A nanobody against DNA N-6-adenine-methyltransferase

The starting design is a 119-residue nanobody that sits against helices, a strand and loops of a DNA N-6-adenine-methyltransferase, using all three CDRs and part of its framework. Every structure and outcome here is computed, and none is measured. Numbering runs sequentially along each chain rather than following an antibody scheme.

Target sequence: MDKLTASRISGGNSATGRRKSDFYPTPPEATIALLKYLRLLRCTRIWEPAAGEGDMAAAMRECGYTVYESDITTGTDFLKSNLAETGVKYDWIITNPPFSEAEAFIRRAWRIGKPFAFLLKAQFWNAGKRRQLFEDCTPTLILPLTWRPDFFFKERSEGEKGSPLMDVQWCVWYPKNLHRAGTMYWPLARPNGGK

Starting nanobody: EVQLQESGGGLVQAGGSLRLSCAASGRTSSIRAMGWFRQAPGKEREFVAEIRLKRGTTYYADSVKGRFTISRDNAKNTVYLQMNSLKPEDTAVYYCAALVKGSIGYDYWGQGTQVTVSS

Predicted starting complex, target first:
Amino acid sequence: MDKLTASRISGGNSATGRRKSDFYPTPPEATIALLKYLRLLRCTRIWEPAAGEGDMAAAMRECGYTVYESDITTGTDFLKSNLAETGVKYDWIITNPPFSEAEAFIRRAWRIGKPFAFLLKAQFWNAGKRRQLFEDCTPTLILPLTWRPDFFFKERSEGEKGSPLMDVQWCVWYPKNLHRAGTMYWPLARPNGGK
Amino acid sequence: EVQLQESGGGLVQAGGSLRLSCAASGRTSSIRAMGWFRQAPGKEREFVAEIRLKRGTTYYADSVKGRFTISRDNAKNTVYLQMNSLKPEDTAVYYCAALVKGSIGYDYWGQGTQVTVSS
Repeated sequence: MDKLTASRISGGNSATGRRKSDFYPTPPEATIALLKYLRLLRCTRIWEPAAGEGDMAAAMRECGYTVYESDITTGTDFLKSNLAETGVKYDWIITNPPFSEAEAFIRRAWRIGKPFAFLLKAQFWNAGKRRQLFEDCTPTLILPLTWRPDFFFKERSEGEKGSPLMDVQWCVWYPKNLHRAGTMYWPLARPNGGK
Repeated sequence: EVQLQESGGGLVQAGGSLRLSCAASGRTSSIRAMGWFRQAPGKEREFVAEIRLKRGTTYYADSVKGRFTISRDNAKNTVYLQMNSLKPEDTAVYYCAALVKGSIGYDYWGQGTQVTVSS
């Protein structure tokens, strides 16, 4: 990863107070790949609590699901809230959490107890602090993407090339499932071809 | 408070075209997305198309991709749904809806406009 690319994706290069590196819209193909694997019932209602500009929520609506979206920038802090307390019925939590808050999001969603899926860096679990998280909130599935999604897809000029930002994986949790034999690892194919 | 008014519905032969309009008024600066939904008799309301207003990004249900186009008037708070190559299964009441800052979903809805596609 070159220095410029790292600067674009790291949280808080500071002095200006901008948080652009925590906000990258999720390319729709990453969302489609998850939903094709999970095959959720058509009536499933999904909460996207870190929606940003709404690209993932809209992609899930394209797939036929009812989606509720929220974001801290629009007044709802996922770490302090639960849509069920407002009377909203939902079945799943699915999002690409801010990279700096990924562990907090996992622990919050685990306490809520709904099934959830988060898009994480492929190396998320390769740190000492993640051992306790894995033991406390054991994921059921780790679903690496077998391609590098273009997180600059809305900003890239036609014909422009750049390095992929990072390898990513979907991690999926069923907090109420007590009959877990271990975490399943299964790579996802890129939907609709392409590289 | 946001108010939405649809227009442009009607009767059209299969293969024909219609253009729906949705004018937004009130606190339109709070609108983050506008969309079109439809409901056929005896069926649940379904998503048709959405435009995110900050960047103009558009999304479509699979059943309408390539035939329908959502767009907005940059000078006004109006969105359009251009419906081409219409089929009898497109017959429904079409609703305009708005998602505003601070809401978790589409909270503002128009009255609906009937689109009927005859064979």

The site is largely acidic. The binder's Arg32 (CDR1) and Arg52 (CDR2) pair with target Glu69, and its Lys54 and Arg55 with target Glu53. Binder Glu50 pairs with target Arg61, while binder Tyr59 lies along the helix carrying Asp55 and Glu62. In CDR3, Ile104 hydrogen-bonds backbone to backbone with target Glu69 and nestles against Tyr68, Leu83 and Val88.

1. Grafting p.Arg52Lys onto the starting design loosens its predicted grip. In CDR2, Arg52 bridges to target Glu69, hydrogen-bonds to the Glu53 backbone and rests against Gly54. With lysine, the binder cannot be placed reliably. The charge is preserved, so the reach and multiple hydrogen-bond donors of the guanidinium probably matter.

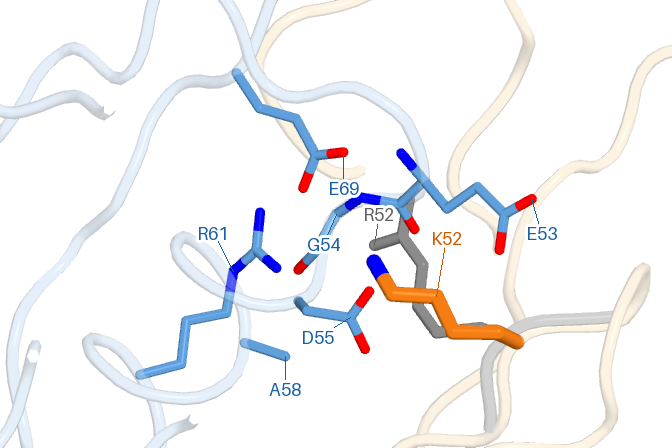
The p.Arg52Lys variant laid onto the earlier pose near target Glu53, Gly54 and Glu69, with the old side chain gray, the new one orange and target residues blue. Dashes in these pictures mark polar contacts in a single prediction; some don't hold up in repeat predictions, and the text doesn't count them.

2. Checked in silico, p.Arg32Leu/p.Lys54Tyr looks like a downgrade. Arg32 in CDR1 pairs with target Glu69 and hydrogen-bonds to the Gly52 backbone, while Lys54 in CDR2 pairs with target Glu53. No dependable binding mode emerges for the variant. Losing two positive charges opposite acidic residues is a plausible cause, though their shares cannot be separated.

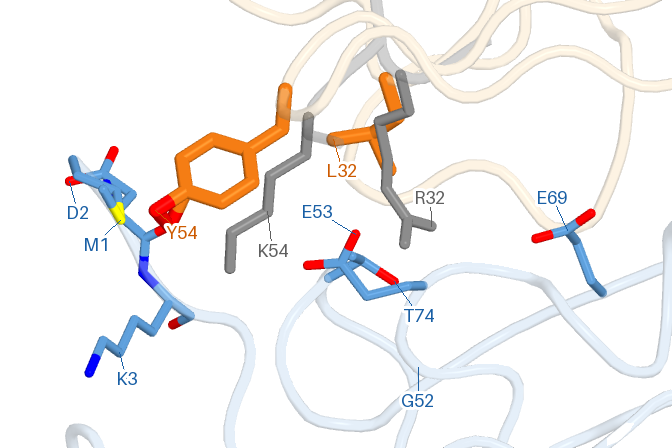
The p.Arg32Leu/p.Lys54Tyr substitutions with target Gly52, Glu53, Glu69 and Thr74.

3. The substitution p.Tyr59Arg seems to hurt predicted binding. Tyr59 in CDR2 hydrogen-bonds to target Asp55 and lies against Ala58 and Glu62, whereas arginine leaves the docking uncertain. Despite the nearby acids, this spot appears to favor a flat ring over a flexible cation.

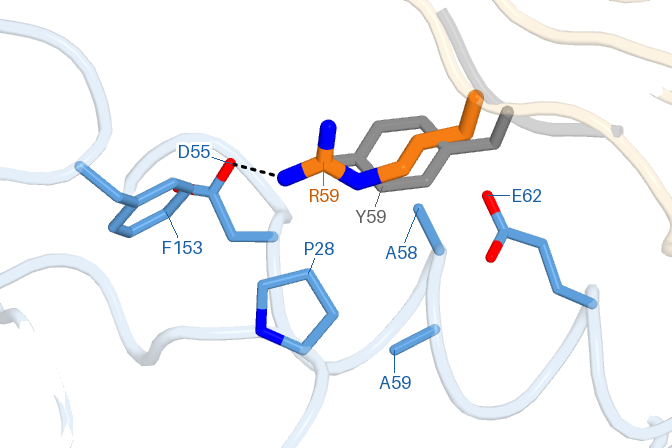
The p.Tyr59Arg substitution with target Asp55, Ala58 and Glu62.

4. The binder bearing p.Leu99Ile is predicted to engage the target far more tightly than the starting design, and becomes the running best. Leu99 in CDR3 rests against target Glu69; isoleucine only grazes Glu69 and Arg61. Binder Glu50 also comes near the like-charged Glu69. These contacts do not explain the gain, although β-branching might steady the base of the loop.

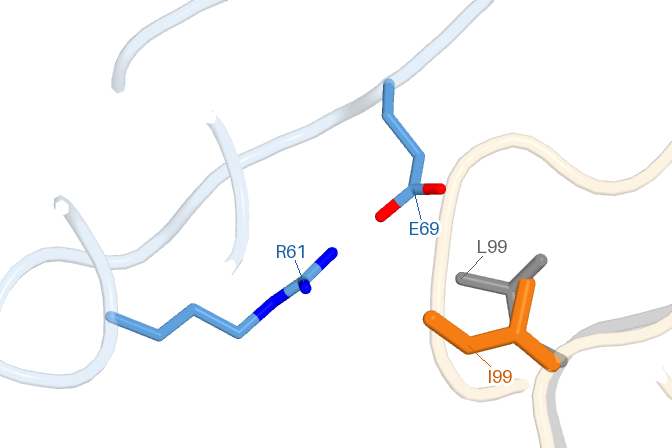
The p.Leu99Ile substitution with target Arg61 and Glu69.

5. Grafting p.Glu50Gly/p.Arg55Asp onto the running best greatly loosens its modelled grip. In CDR2, Glu50 pairs with target Arg61, while Arg55 pairs with target Glu53 and hydrogen-bonds to the Lys154 backbone. The variant has no trustworthy placement. It removes both salt bridges and brings an acid toward Glu53, and any of these changes could contribute.

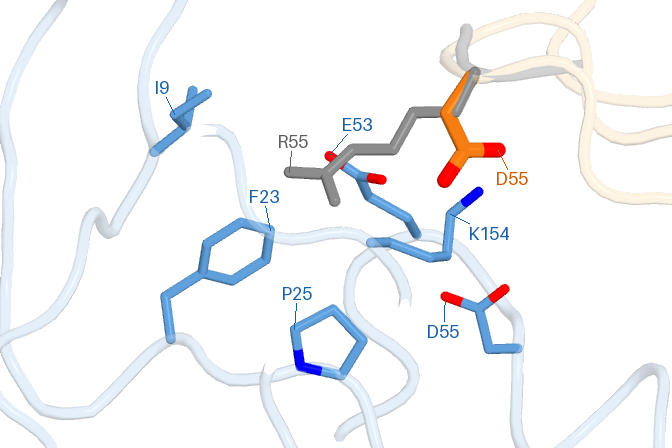
The p.Arg55Asp substitution, with the variant laid onto the earlier pose, near target Glu53, Asp55 and Lys154.

6. In silico, p.Thr57Glu/p.Tyr59Ile looks like a major downgrade. Thr57 in CDR2 hydrogen-bonds to target Lys154, and Tyr59 covers the helix from Asp55 to Glu62. The new pair yields no convincing complex. Isoleucine lacks both ring and hydroxyl, and glutamate may repel target Asp55, but this variant cannot apportion the loss.

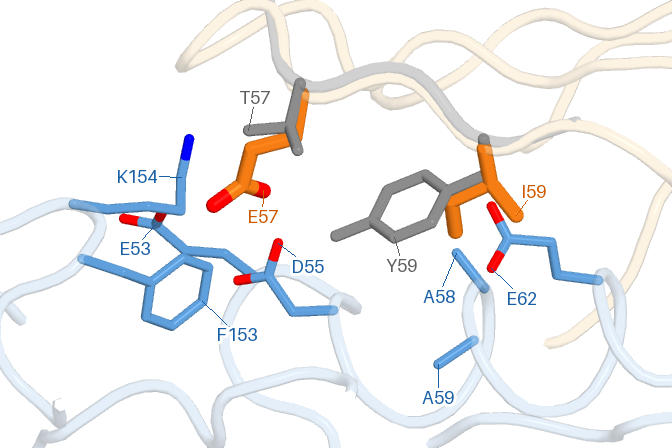
The p.Thr57Glu/p.Tyr59Ile variant laid onto the earlier pose near target Asp55, Ala58, Glu62 and Lys154.

7. On its own, p.Glu50Tyr seems to hurt predicted binding badly. Glu50 touches target Ala58 and neutralizes Arg61, which lies close to the binder's own Arg52. With tyrosine, the orientation becomes uncertain. A bulky neutral ring probably crowds this spot and leaves the two arginines less well compensated.

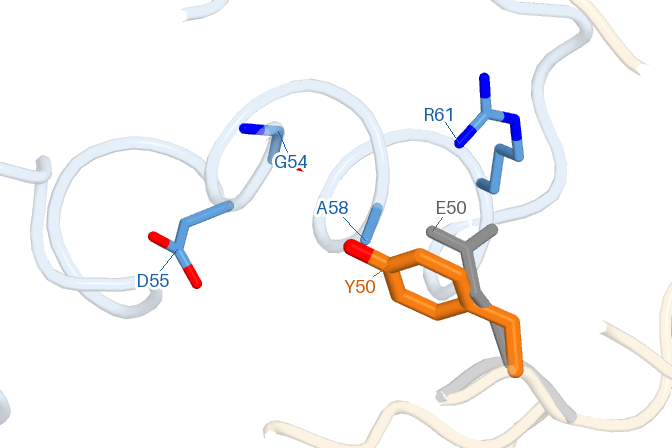
The p.Glu50Tyr variant laid onto the earlier pose near target Ala58 and Arg61.

8. The binder bearing p.Glu50Lys/p.Arg52Lys is expected to engage far less tightly than the running best. The original residues bridge to target Arg61 and Glu69 respectively, and the lysines give no reliable arrangement. Lys50 would face a like charge, but Lys52 was already unfavorable alone, so the reversal cannot take all the blame.

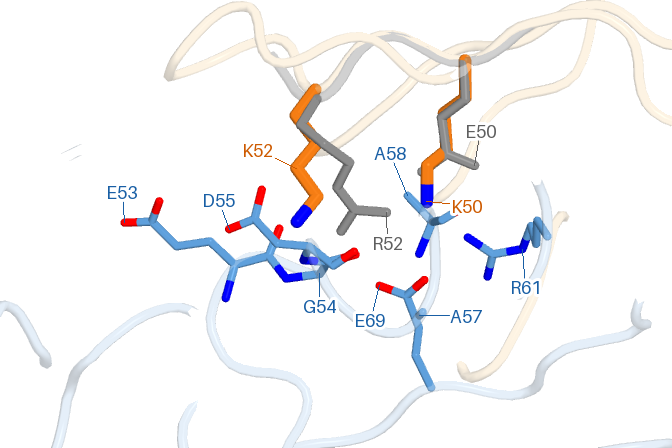
The p.Glu50Lys/p.Arg52Lys variant laid onto the earlier pose near target Glu53, Arg61 and Glu69.

9. Grafting p.Arg55Asn onto the running best leaves its predicted grip about the same, and the substitution is not kept. Asparagine gives up the salt bridge to target Glu53 and the hydrogen bond to Lys154, merely brushing Glu53 and Asp55. Arg55 therefore looks dispensable, perhaps because binder Lys54 already pairs with Glu53.

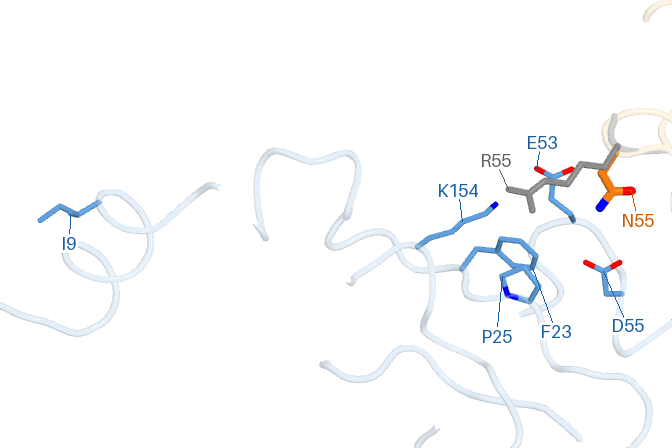
The p.Arg55Asn substitution with target Glu53, Asp55 and Lys154.

10. Checked computationally, p.Ile99Gly/p.Tyr106Trp looks like a severe downgrade. In CDR3, Ile99 lightly contacts target Arg61 and Glu69, and Tyr106 leans on Arg61. The variant finds no well-defined position. Glycine could slacken the loop, or tryptophan could be too large beside Arg61; neither is tested alone.

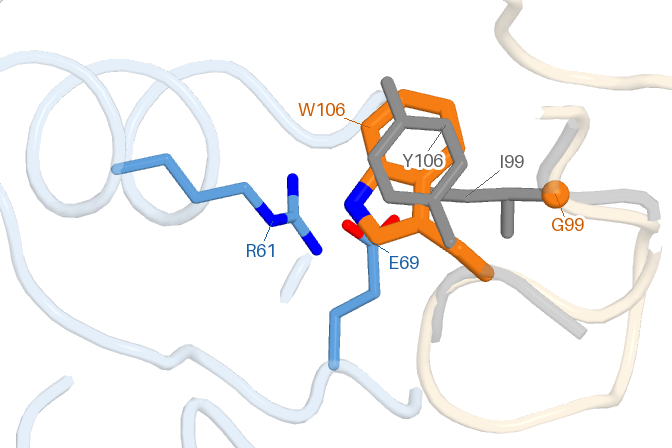
The p.Ile99Gly/p.Tyr106Trp variant laid onto the earlier pose near target Arg61 and Glu69.

11. The pair p.Glu50Asp/p.Ser103Gly seems to weaken predicted binding sharply. Glu50 reaches target Arg61, while Ser103 in CDR3 only skims target Glu69. Again the docking is unresolved. Aspartate keeps the charge but may fall short of Arg61, and glycine may add unwelcome flexibility next to Ile104.

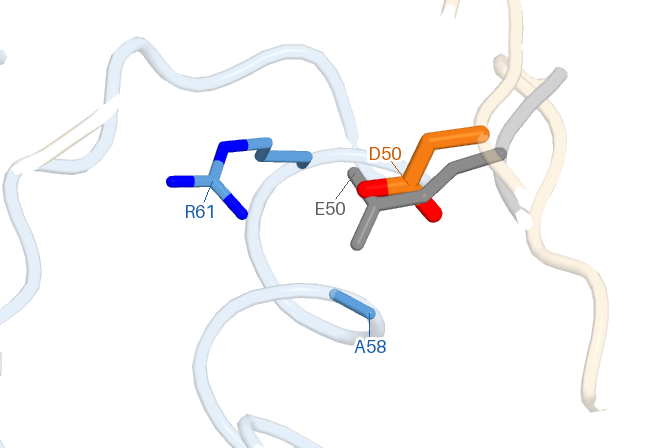
The p.Glu50Asp substitution with target Ala58 and Arg61.

12. The binder bearing p.Thr57Arg is modelled to engage more tightly than the running best, and replaces it. Threonine's hydrogen bond to target Lys154 gives way to a salt bridge with target Asp55, with the arginine also lying against Lys154. Reaching Asp55 apparently outweighs the closeness of two positive charges.

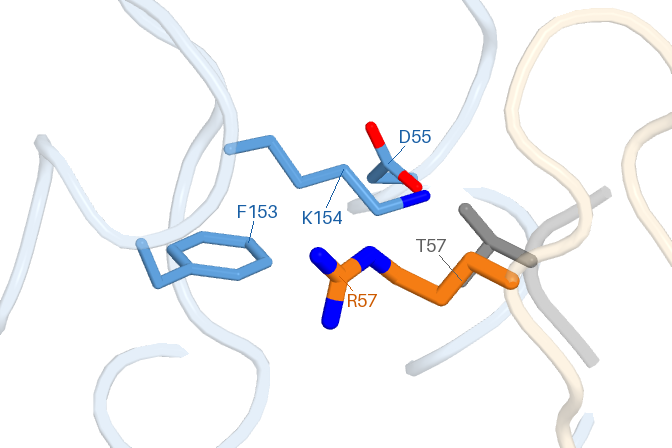
The p.Thr57Arg substitution with target Asp55, Phe153 and Lys154.

13. Grafting p.Arg52His onto the running best markedly loosens its predicted grip. Arg52 links target Glu69 to the Glu53 backbone, and histidine yields no credible placement. Shorter and mostly neutral, it probably cannot span these partners. Together with the lysine result, this points to a specific need for arginine.

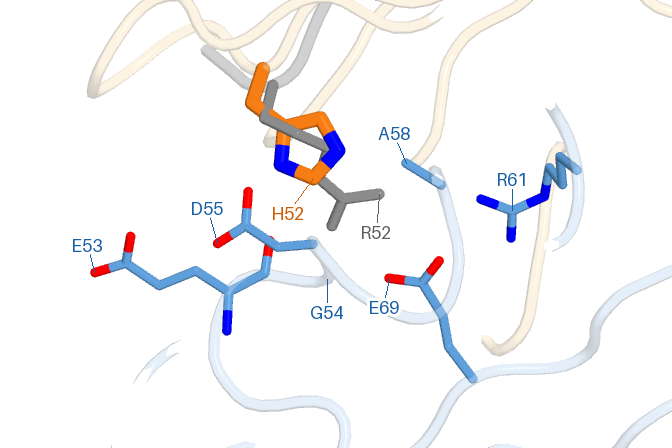
The p.Arg52His variant laid onto the earlier pose near target Glu53, Gly54 and Glu69.

14. Modelled alone, p.Tyr59Ile looks like a large downgrade. Tyrosine hydrogen-bonds to target Asp55 and covers Ala58, Ala59 and Glu62; isoleucine leaves the binding mode in doubt. Hydrophobicity alone seems insufficient, and this substitution could account for the loss in variant 6 without any contribution from Glu57.

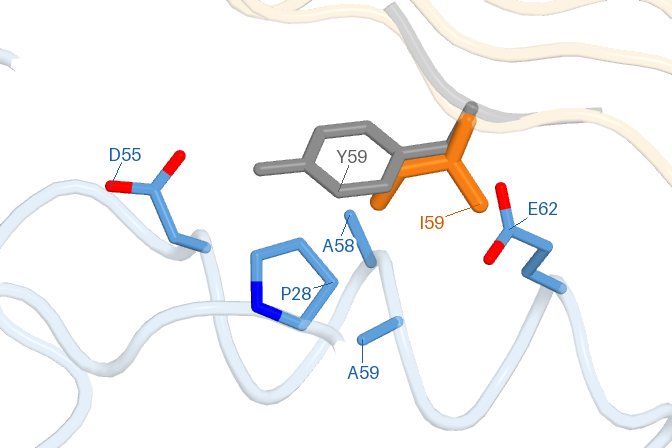
The p.Tyr59Ile variant laid onto the earlier pose near target Asp55, Ala58, Ala59 and Glu62.

15. The pair p.Arg57His/p.Tyr106Phe seems to help predicted binding, and is carried forward. His57 replaces the salt bridge to target Asp55 with a hydrogen bond and still touches Lys154, without the like-charge pairing. Phe106 rests against target Arg61 as tyrosine did. Elsewhere, binder Ile99 and Lys101 gain contact with target Glu69 and Thr74 respectively, while binder Arg55 loses its contact with Glu53. Relief of repulsion may contribute, but neither substitution can be credited separately.

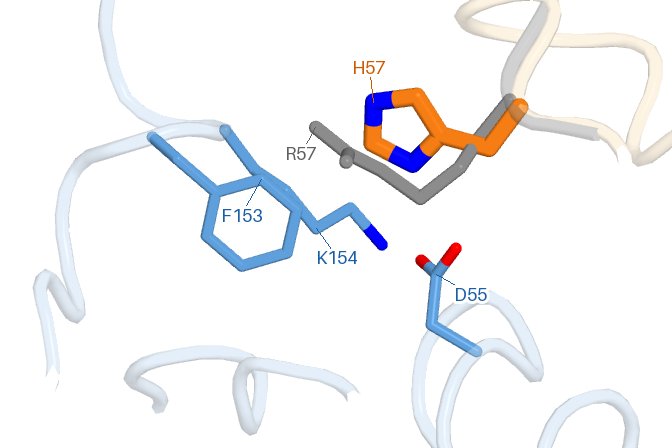
The p.Arg57His substitution with target Asp55, Phe153 and Lys154.

The best design overall is variant 15, which differs from the start by p.Thr57His/p.Leu99Ile/p.Tyr106Phe. It is predicted to bind far better, with a confidently modelled interface.

Final nanobody: EVQLQESGGGLVQAGGSLRLSCAASGRTSSIRAMGWFRQAPGKEREFVAEIRLKRGHTYYADSVKGRFTISRDNAKNTVYLQMNSLKPEDTAVYYCAAIVKGSIGFDYWGQGTQVTVSS

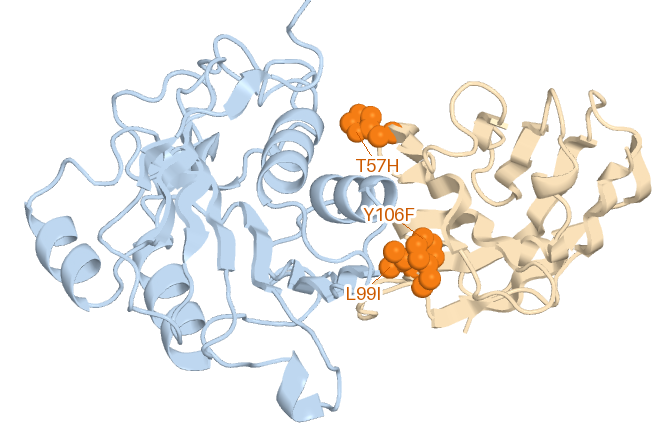
The final complex, with the target pale blue, the binder pale orange and side chains that differ from the start as orange spheres.

The predictions favor a binder with arginine at 52 reaching target Glu69, glutamate at 50 facing Arg61, and tyrosine at 59 along the Asp55 helix. They prefer isoleucine to leucine at 99, and at 57 a side chain that bonds to Asp55, either arginine or, alongside Phe106, histidine. Arg32 and Lys54 are worth keeping as cations, though they were only changed together. The ring at 106 against target Arg61 and the hydrophobic Ile104 persist in every running best, while position 55 tolerates asparagine. The models argue against shortening Arg52, removing the ring at 59 or putting a bulky neutral residue at 50, and suggest caution with glycine in CDR3. Even on this acidic surface, positive charge appears useful only where the side chain's shape and reach also fit.